Designing a Nanobody Against an ArsR Family Regulator

The target is an ArsR family transcriptional regulator from the TACK group, possibly a single domain of it.

Target sequence: MRIENMEERWIIRPLHNFLYQLIKNLISKKRVKGMADFITLDEIVHEIRESRLEIDIDEILSNLLKLEAWEYINVTNNGATLEIRLEEGA

Starting nanobody, numbered sequentially along the chain: QVQLVESGGGLVQAGGSLRLSCAASGFTYRIASMAWYRQAPGKEREWVAAIYISFGLIRYADSVKGRFTISRDNAKNTVYLQMNSLKPEDTAVYYCNVIVGRRNGPPDDYWGQGTQVTVSA

Backbone model:
Amino acid sequence: MRIENMEERWIIRPLHNFLYQLIKNLISKKRVKGMADFITLDEIVHEIRESRLEIDIDEILSNLLKLEAWEYINVTNNGATLEIRLEEGA
Amino acid sequence: QVQLVESGGGLVQAGGSLRLSCAASGFTYRIASMAWYRQAPGKEREWVAAIYISFGLIRYADSVKGRFTISRDNAKNTVYLQMNSLKPEDTAVYYCNVIVGRRNGPPDDYWGQGTQVTVSA
Repeated sequence: MRIENMEERWIIRPLHNFLYQLIKNLISKKRVKGMADFITLDEIVHEIRESRLEIDIDEILSNLLKLEAWEYINVTNNGATLEIRLEEGA
Repeated sequence: QVQLVESGGGLVQAGGSLRLSCAASGFTYRIASMAWYRQAPGKEREWVAAIYISFGLIRYADSVKGRFTISRDNAKNTVYLQMNSLKPEDTAVYYCNVIVGRRNGPPDDYWGQGTQVTVSA
């Protein structure tokens, strides 16, 4: 069973939209467990690797930048990693 | 109008150095990142280095770490790429990329015309 080029067309979304949905899902899971209301870059990278997606870190960073620039997320550098929060009012 | 002008490319022997410059002008919105990409003939454009200004972060591709340094001039909207210990595999057209932020619209990417770097054995 070969998945043709058409499979890649099944995911016809800009990468920033995919990342935004992923971020919302991860934060939602943490909120249900009573944990922090942010996620880290490492957690995003981990989830992408667990999904067997081949997305370079530079693509992730560039699209996080776009999401922040459009005020969907807030990104804080704590010196060790990036902390990602959903922006209020987005 | 918005302009990105790269310069500093050329022909250099392996082990040599070059410094690329990209002067950014005409931007009315906040510059959020400045980056260098490169494309060798017959290959996909690949990321080389970036300053993510909003994140306070500088990143390099593994293939250039320790050899290349990205920097910017605070007084000018100019980004530099200092390339040391050049190898023939660094031969490519180098492109400057700038991402600007917008409050109520999609972020815009801007690209320079590219500057050729050729590293001979």

All structures and outcomes described here are computed predictions, unverified by experiment.

The first mutant combines Y52->N and D109->G, and the predicted outcome is a large loss of affinity. In the starting design, our baseline, Y52 of CDR2 packs against target L61, while D109 of CDR3 forms a salt bridge with target K66. The mutant gives up both the aromatic ring and the charge, and no reliable complex emerges. Either substitution could be responsible, and neither is kept.

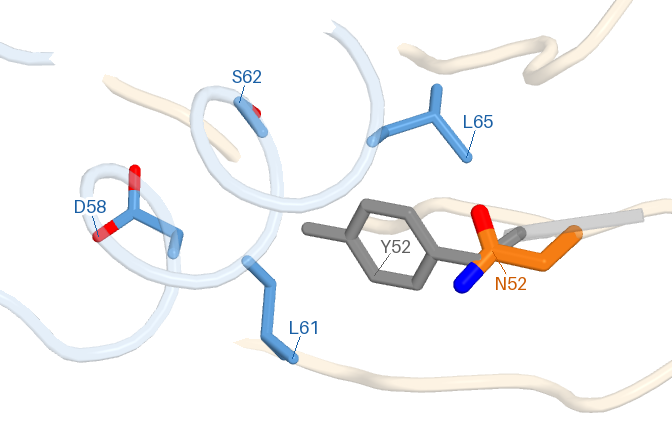
Y52->N laid onto the baseline pose near target D58, L61, S62 and L65, with the old side chain gray, the new one orange and target residues blue. Here and below, any dashes link polar atoms that lie close in one sampled model; the text follows the consensus of the predictions, so the two can differ.

With S33->G in CDR1, the binder is predicted to outperform the baseline. Serine only grazes target L65, and glycine does the same, so the contacts do not explain the gain. Removing a polar group beside a leucine may help, or the loop may settle more easily. This mutant becomes the baseline.

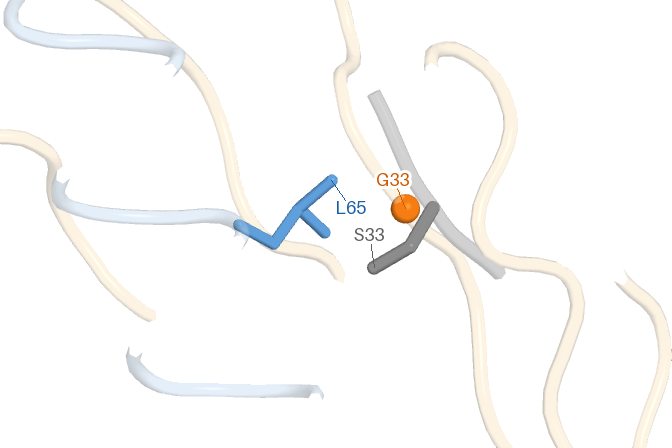
S33->G beside target L65.

If the binder takes on Y52->I and G101->N, its engagement with the target is expected to be severely impaired. In the baseline, Y52 packs on target L61 and hydrogen bonds to the backbone of target D58, while G101 of CDR3 lightly touches target A69. The mutant has no dependable pose. Isoleucine is hydrophobic but lacks tyrosine's reach and hydroxyl, although the asparagine may share the blame. Both are discarded.

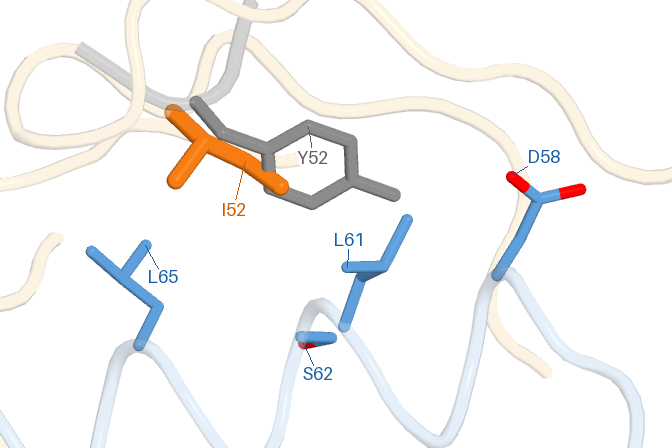
Y52->I near target D58, L61, S62 and L65.

Under R102->F, predicted affinity holds roughly steady. This CDR3 position barely meets target A69 and W70, whether it carries arginine or phenylalanine. Exchanging a charge for an aromatic ring probably matters little because neither engages the surface. The baseline keeps R102.

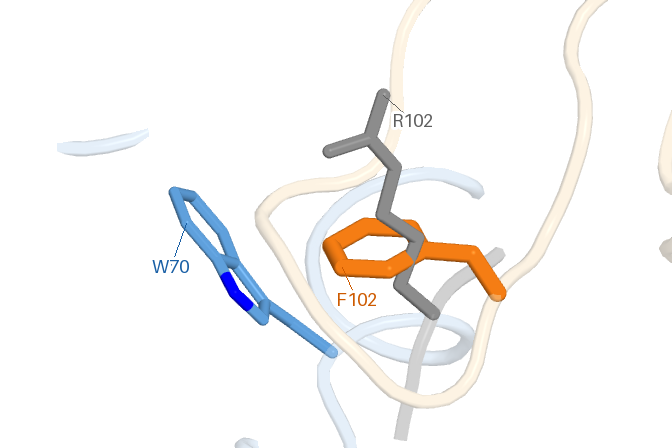
R102->F near target W70.

The predicted effect of F55->L with R102->G is a reduction in binding. F55 of CDR2 lies against target L61, L64, L65 and E68 on a helix, and against V75 and L82 on the strands. Leucine retains only the packing on L65 and V75. Its backbone still hydrogen bonds to target N77, and the backbone of binder G56 now does too. Position 102 remains marginal, so poorer filling of this largely hydrophobic pocket is the likelier cause, though the pair does not isolate it. The baseline stands.

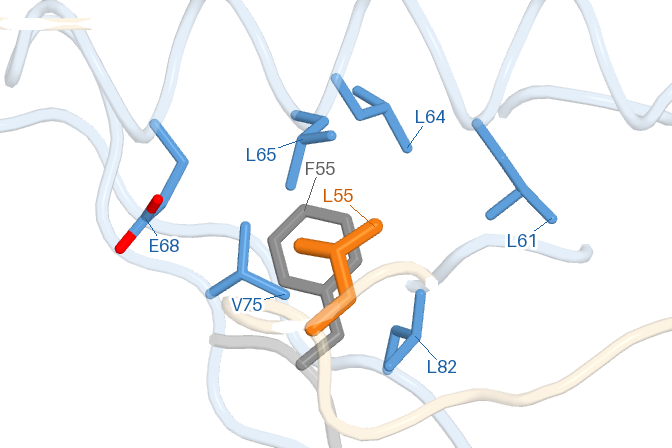
F55->L among target L61, L64, L65, E68, V75 and L82.

The modeled complex suggests that F55->N greatly loosens binding. With the phenyl ring replaced by a small amide, no convincing pose is found. An amide needs hydrogen-bond partners, which the target's leucine and valine side chains cannot supply, and it would fill less of the space between them. F55 stays.

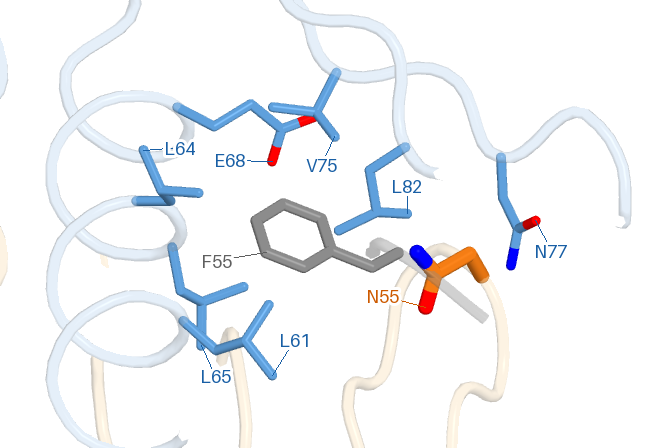
F55->N laid onto the baseline pose among target L61, L64, L65, E68, V75, N77 and L82.

For F55->G, the prediction is a large loss of affinity. Again the binder has no reliable placement. Glycine could in principle still make the backbone hydrogen bond to target N77, but it offers no side chain to the pocket. We can infer that the ring's packing is needed to anchor the loop, and the substitution is dropped.

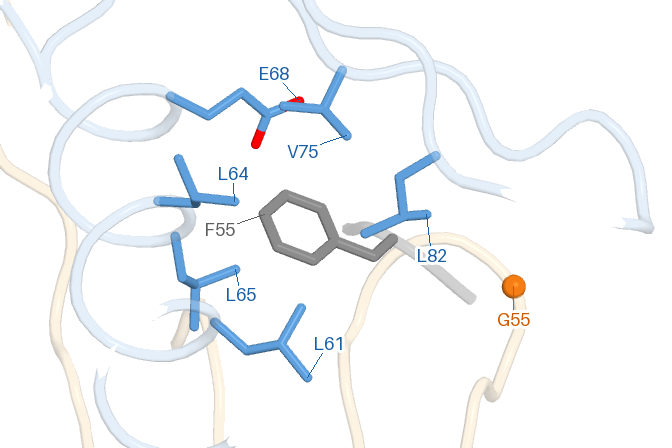
F55->G laid onto the baseline pose among target L61, L64, L65, E68, V75 and L82.

Assessed with G33->W and G105->R, the binder falls far below the baseline in predicted binding. Before the change, G33 grazes target L65, and the backbone of G105 in CDR3 hydrogen bonds to target W70. Afterward, no trustworthy complex forms in the model. Large side chains in place of glycines could crowd the interface or restrict the loops, but the two effects cannot be separated. Both glycines remain.

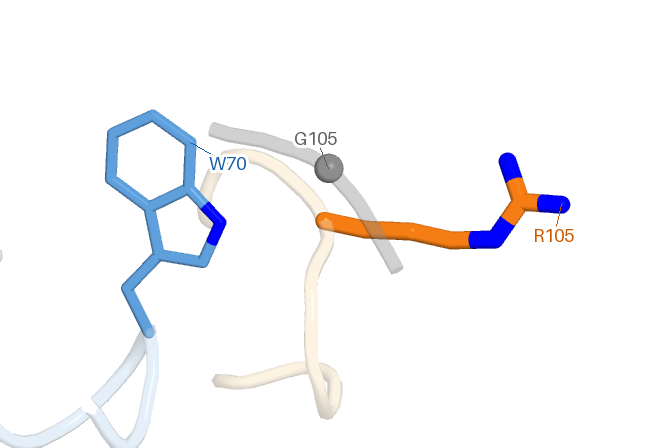
G105->R near target W70.

If the binder adopts Y52->E, its predicted engagement is greatly weakened. The tyrosine's packing on target L61 and its hydrogen bond to the backbone of target D58 give way to an uncertain pose. Glutamate would put a negative charge near a leucine and an aspartate, both poor partners for it. Made alone, this substitution shows that position 52 is sensitive in its own right. It is not retained.

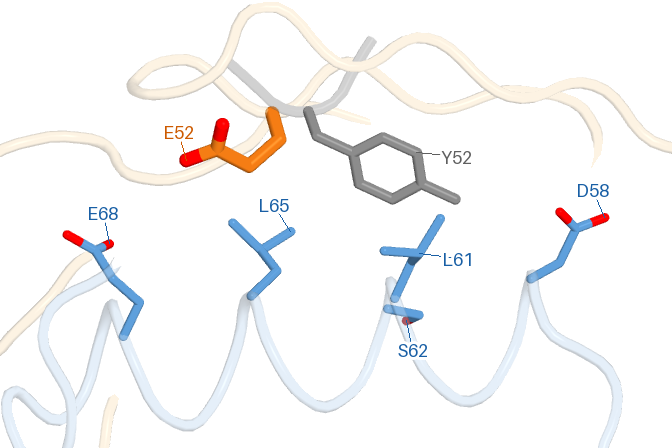
Y52->E near target D58, L61, S62, L65 and E68.

Under Y52->V and G56->T, computed affinity goes down sharply. The baseline has Y52 against target D58 and L61, and G56 of CDR2 just touching target N77, whereas the mutant cannot be placed with confidence. Threonine may strain the loop, but every replacement of Y52 so far has accompanied a large predicted loss, which suggests that its ring and hydroxyl are hard to imitate. The baseline is unchanged.

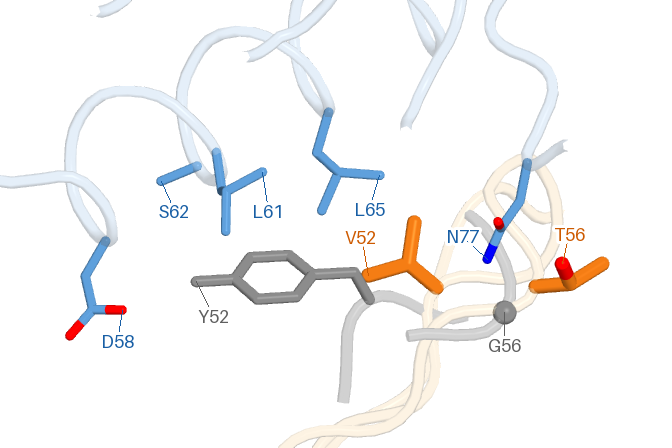
Y52->V and G56->T near target D58, L61, S62, L65 and N77.

The predicted effect of G105->I on binding is about neutral. The backbone hydrogen bond to target W70 disappears, and isoleucine makes only a glancing contact with that residue. The bond therefore seems to contribute little, and the position can accept at least some bulk. The baseline keeps its glycine.

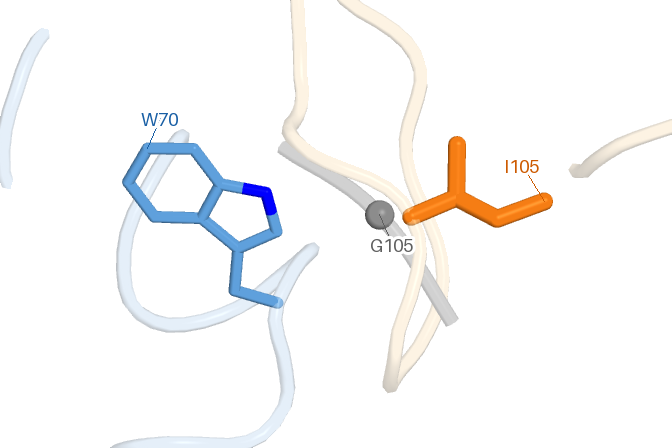
G105->I beside target W70.

The modeled complex suggests that S54->Y leaves binding essentially unchanged. S54 of CDR2 hydrogen bonds to target E68, whereas tyrosine packs along target L65, E68 and A69. The new packing may simply offset the lost polar interaction, so touching more of the target need not be an advantage. S54 is retained.

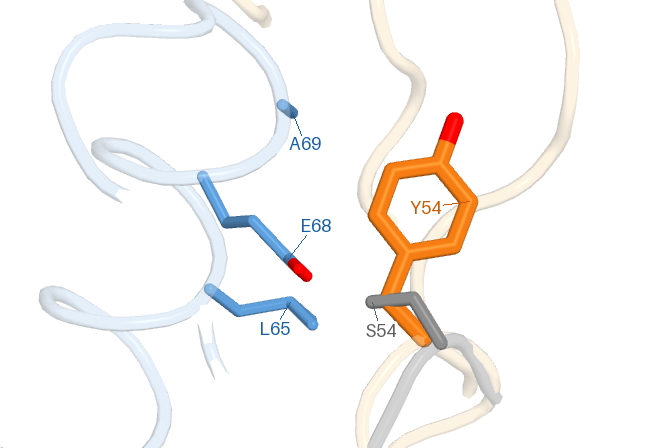
S54->Y near target L65, E68 and A69.

With F55->Y, the predicted result is a loss of affinity. Tyrosine keeps the backbone hydrogen bond to target N77 and most of the pocket packing, losing that on target E68. It adds hydrogen bonds to the backbone of target L61 and L65, and binder R59 now packs on target D58. These gains apparently fail to cover the cost of fitting a hydroxyl into a snug, nonpolar site. Phenylalanine stays.

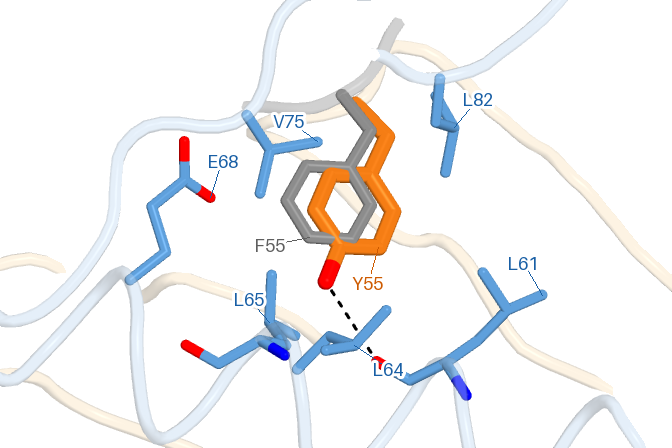
F55->Y among target L61, L64, L65, E68, V75 and L82.

Carrying R59->T, the binder is expected to underperform the baseline. R59 of CDR2 brushes target I57 and L61, while the shorter threonine reaches only L61. Such light contacts explain little, although arginine's length, or its positive charge near an acidic stretch of the target, may be useful. R59 is kept.

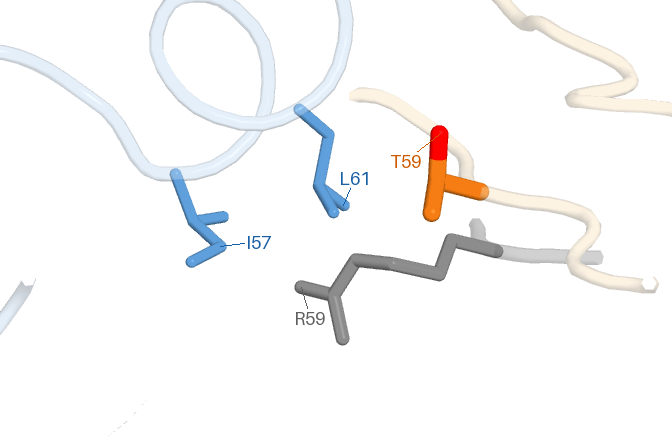
R59->T near target I57 and L61.

If the binder takes on A32->L, its modeled engagement with the target is enhanced. In CDR1, alanine packs on target L65, whereas leucine lightly touches both L65 and target A69. Elsewhere, binder F55 loses its packing on target E68, and binder I99 its packing on target L65. The contacts thus offer no clear explanation, though leucine is chemically suited to this nonpolar face of the helix. The mutant becomes the new baseline.

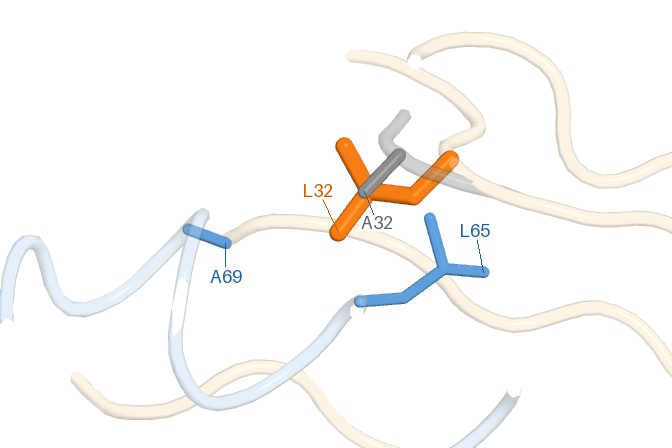
A32->L near target L65 and A69.

Under G33->M, predicted affinity goes down. Methionine packs against target L65, which glycine only grazes, yet the added contact does not pay. Glycine has now fared better here than serine or methionine, and tryptophan appeared in a pair with a large predicted loss. Space beside L65 is probably limited, or the loop needs glycine's flexibility. G33 remains.

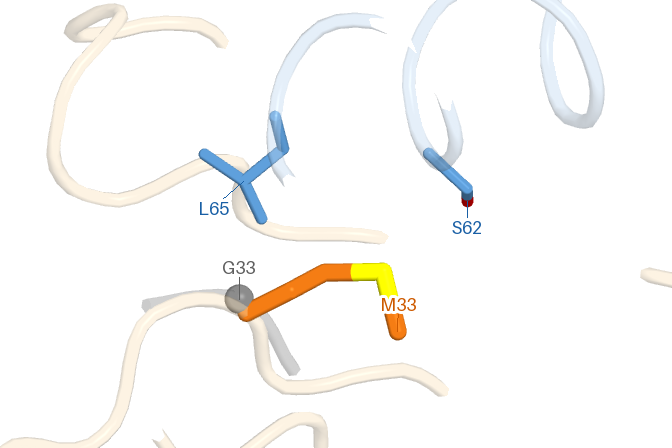
G33->M near target S62 and L65.

The predicted effect of G56->N with G101->L is an improvement in binding. Position 56 makes a backbone hydrogen bond to target N77 both before and after. G101 has no steady contact in this baseline, but L101 packs on target A69, and binder L32 now packs there too. The leucines plausibly form a hydrophobic cover over the small alanine, though a contribution from N56 cannot be excluded. Both substitutions pass into the baseline.

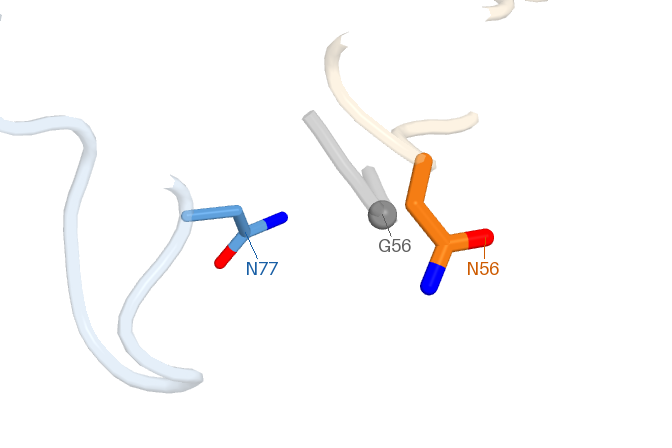
G56->N beside target N77.

The modeled complex suggests that R102->P makes no appreciable difference to binding. Neither arginine nor proline holds a steady contact with the target. As with phenylalanine earlier, the position seems tolerant because it lies off the main binding surface. The baseline keeps arginine.

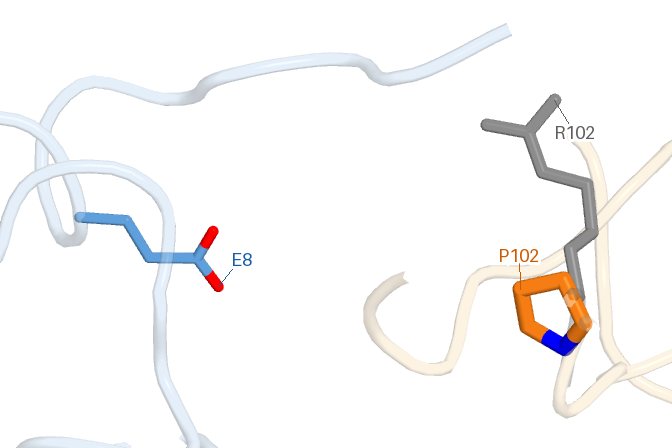
R102->P shown with target E8.

For F55->V with G105->P, the predicted outcome is a large loss of affinity. In the baseline, F55 packs among target L61, L64, L65, V75 and L82, while G105 has no lasting contact. The mutant yields no credible pose. Valine is probably too short for the pocket, in keeping with the other small replacements, but proline may also distort CDR3. Neither is carried forward.

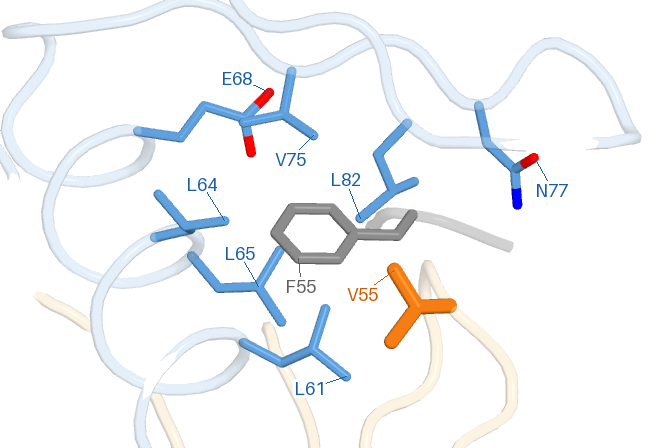
F55->V among target L61, L64, L65, E68, V75, N77 and L82.

The best design overall carries A32->L, S33->G, G56->N and G101->L. It has a confidently modeled interface and is predicted to bind far better than the starting nanobody.

Final sequence: QVQLVESGGGLVQAGGSLRLSCAASGFTYRILGMAWYRQAPGKEREWVAAIYISFNLIRYADSVKGRFTISRDNAKNTVYLQMNSLKPEDTAVYYCNVIVLRRNGPPDDYWGQGTQVTVSA

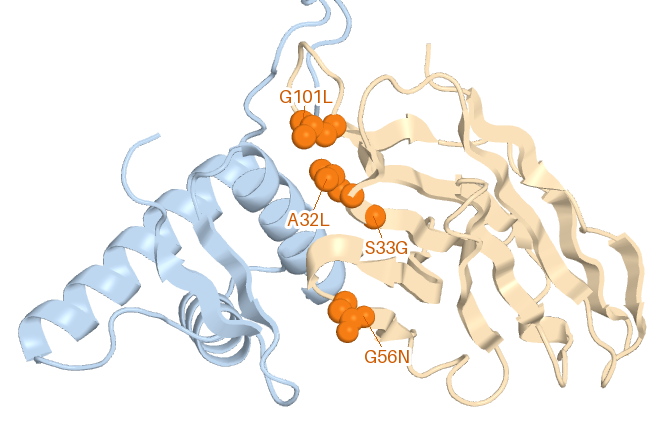
The final complex, with the target pale blue, the binder pale orange and side chains that differ from the start shown as orange spheres.

The predictions favor a binder anchored by the aromatic residues of CDR2. Position 55 does best as phenylalanine, filling the pocket of target L61, L64, L65, V75 and L82, while the binder backbone at 55 and 56 hydrogen bonds to target N77. Position 52 does best as tyrosine, lying on target L61 and L65. Around this core, the favored design has leucines at 32 and 101 against target A69, glycine at 33 and the long arginine at 59 against target I57. The benefit of L101 is seen only together with N56.

Other binder residues support the modeled interface, although none was varied alone. Framework W47 packs on target D58, L57 on target L61, I99 on target S62 and K66, P106 on target W70 and P107 on target K66, with D109 forming a salt bridge to that same lysine. Position 54 accepts serine or tyrosine beside target E68, and 102 and 105 show some tolerance without offering a gain.

The predictions argue against shrinking F55 or making it more polar, replacing Y52, adding bulk at 33 and shortening R59 to threonine. They favor a close, nonpolar fit to the target helix and its neighboring strands, and an extra contact or hydrogen bond does not by itself signal a better design.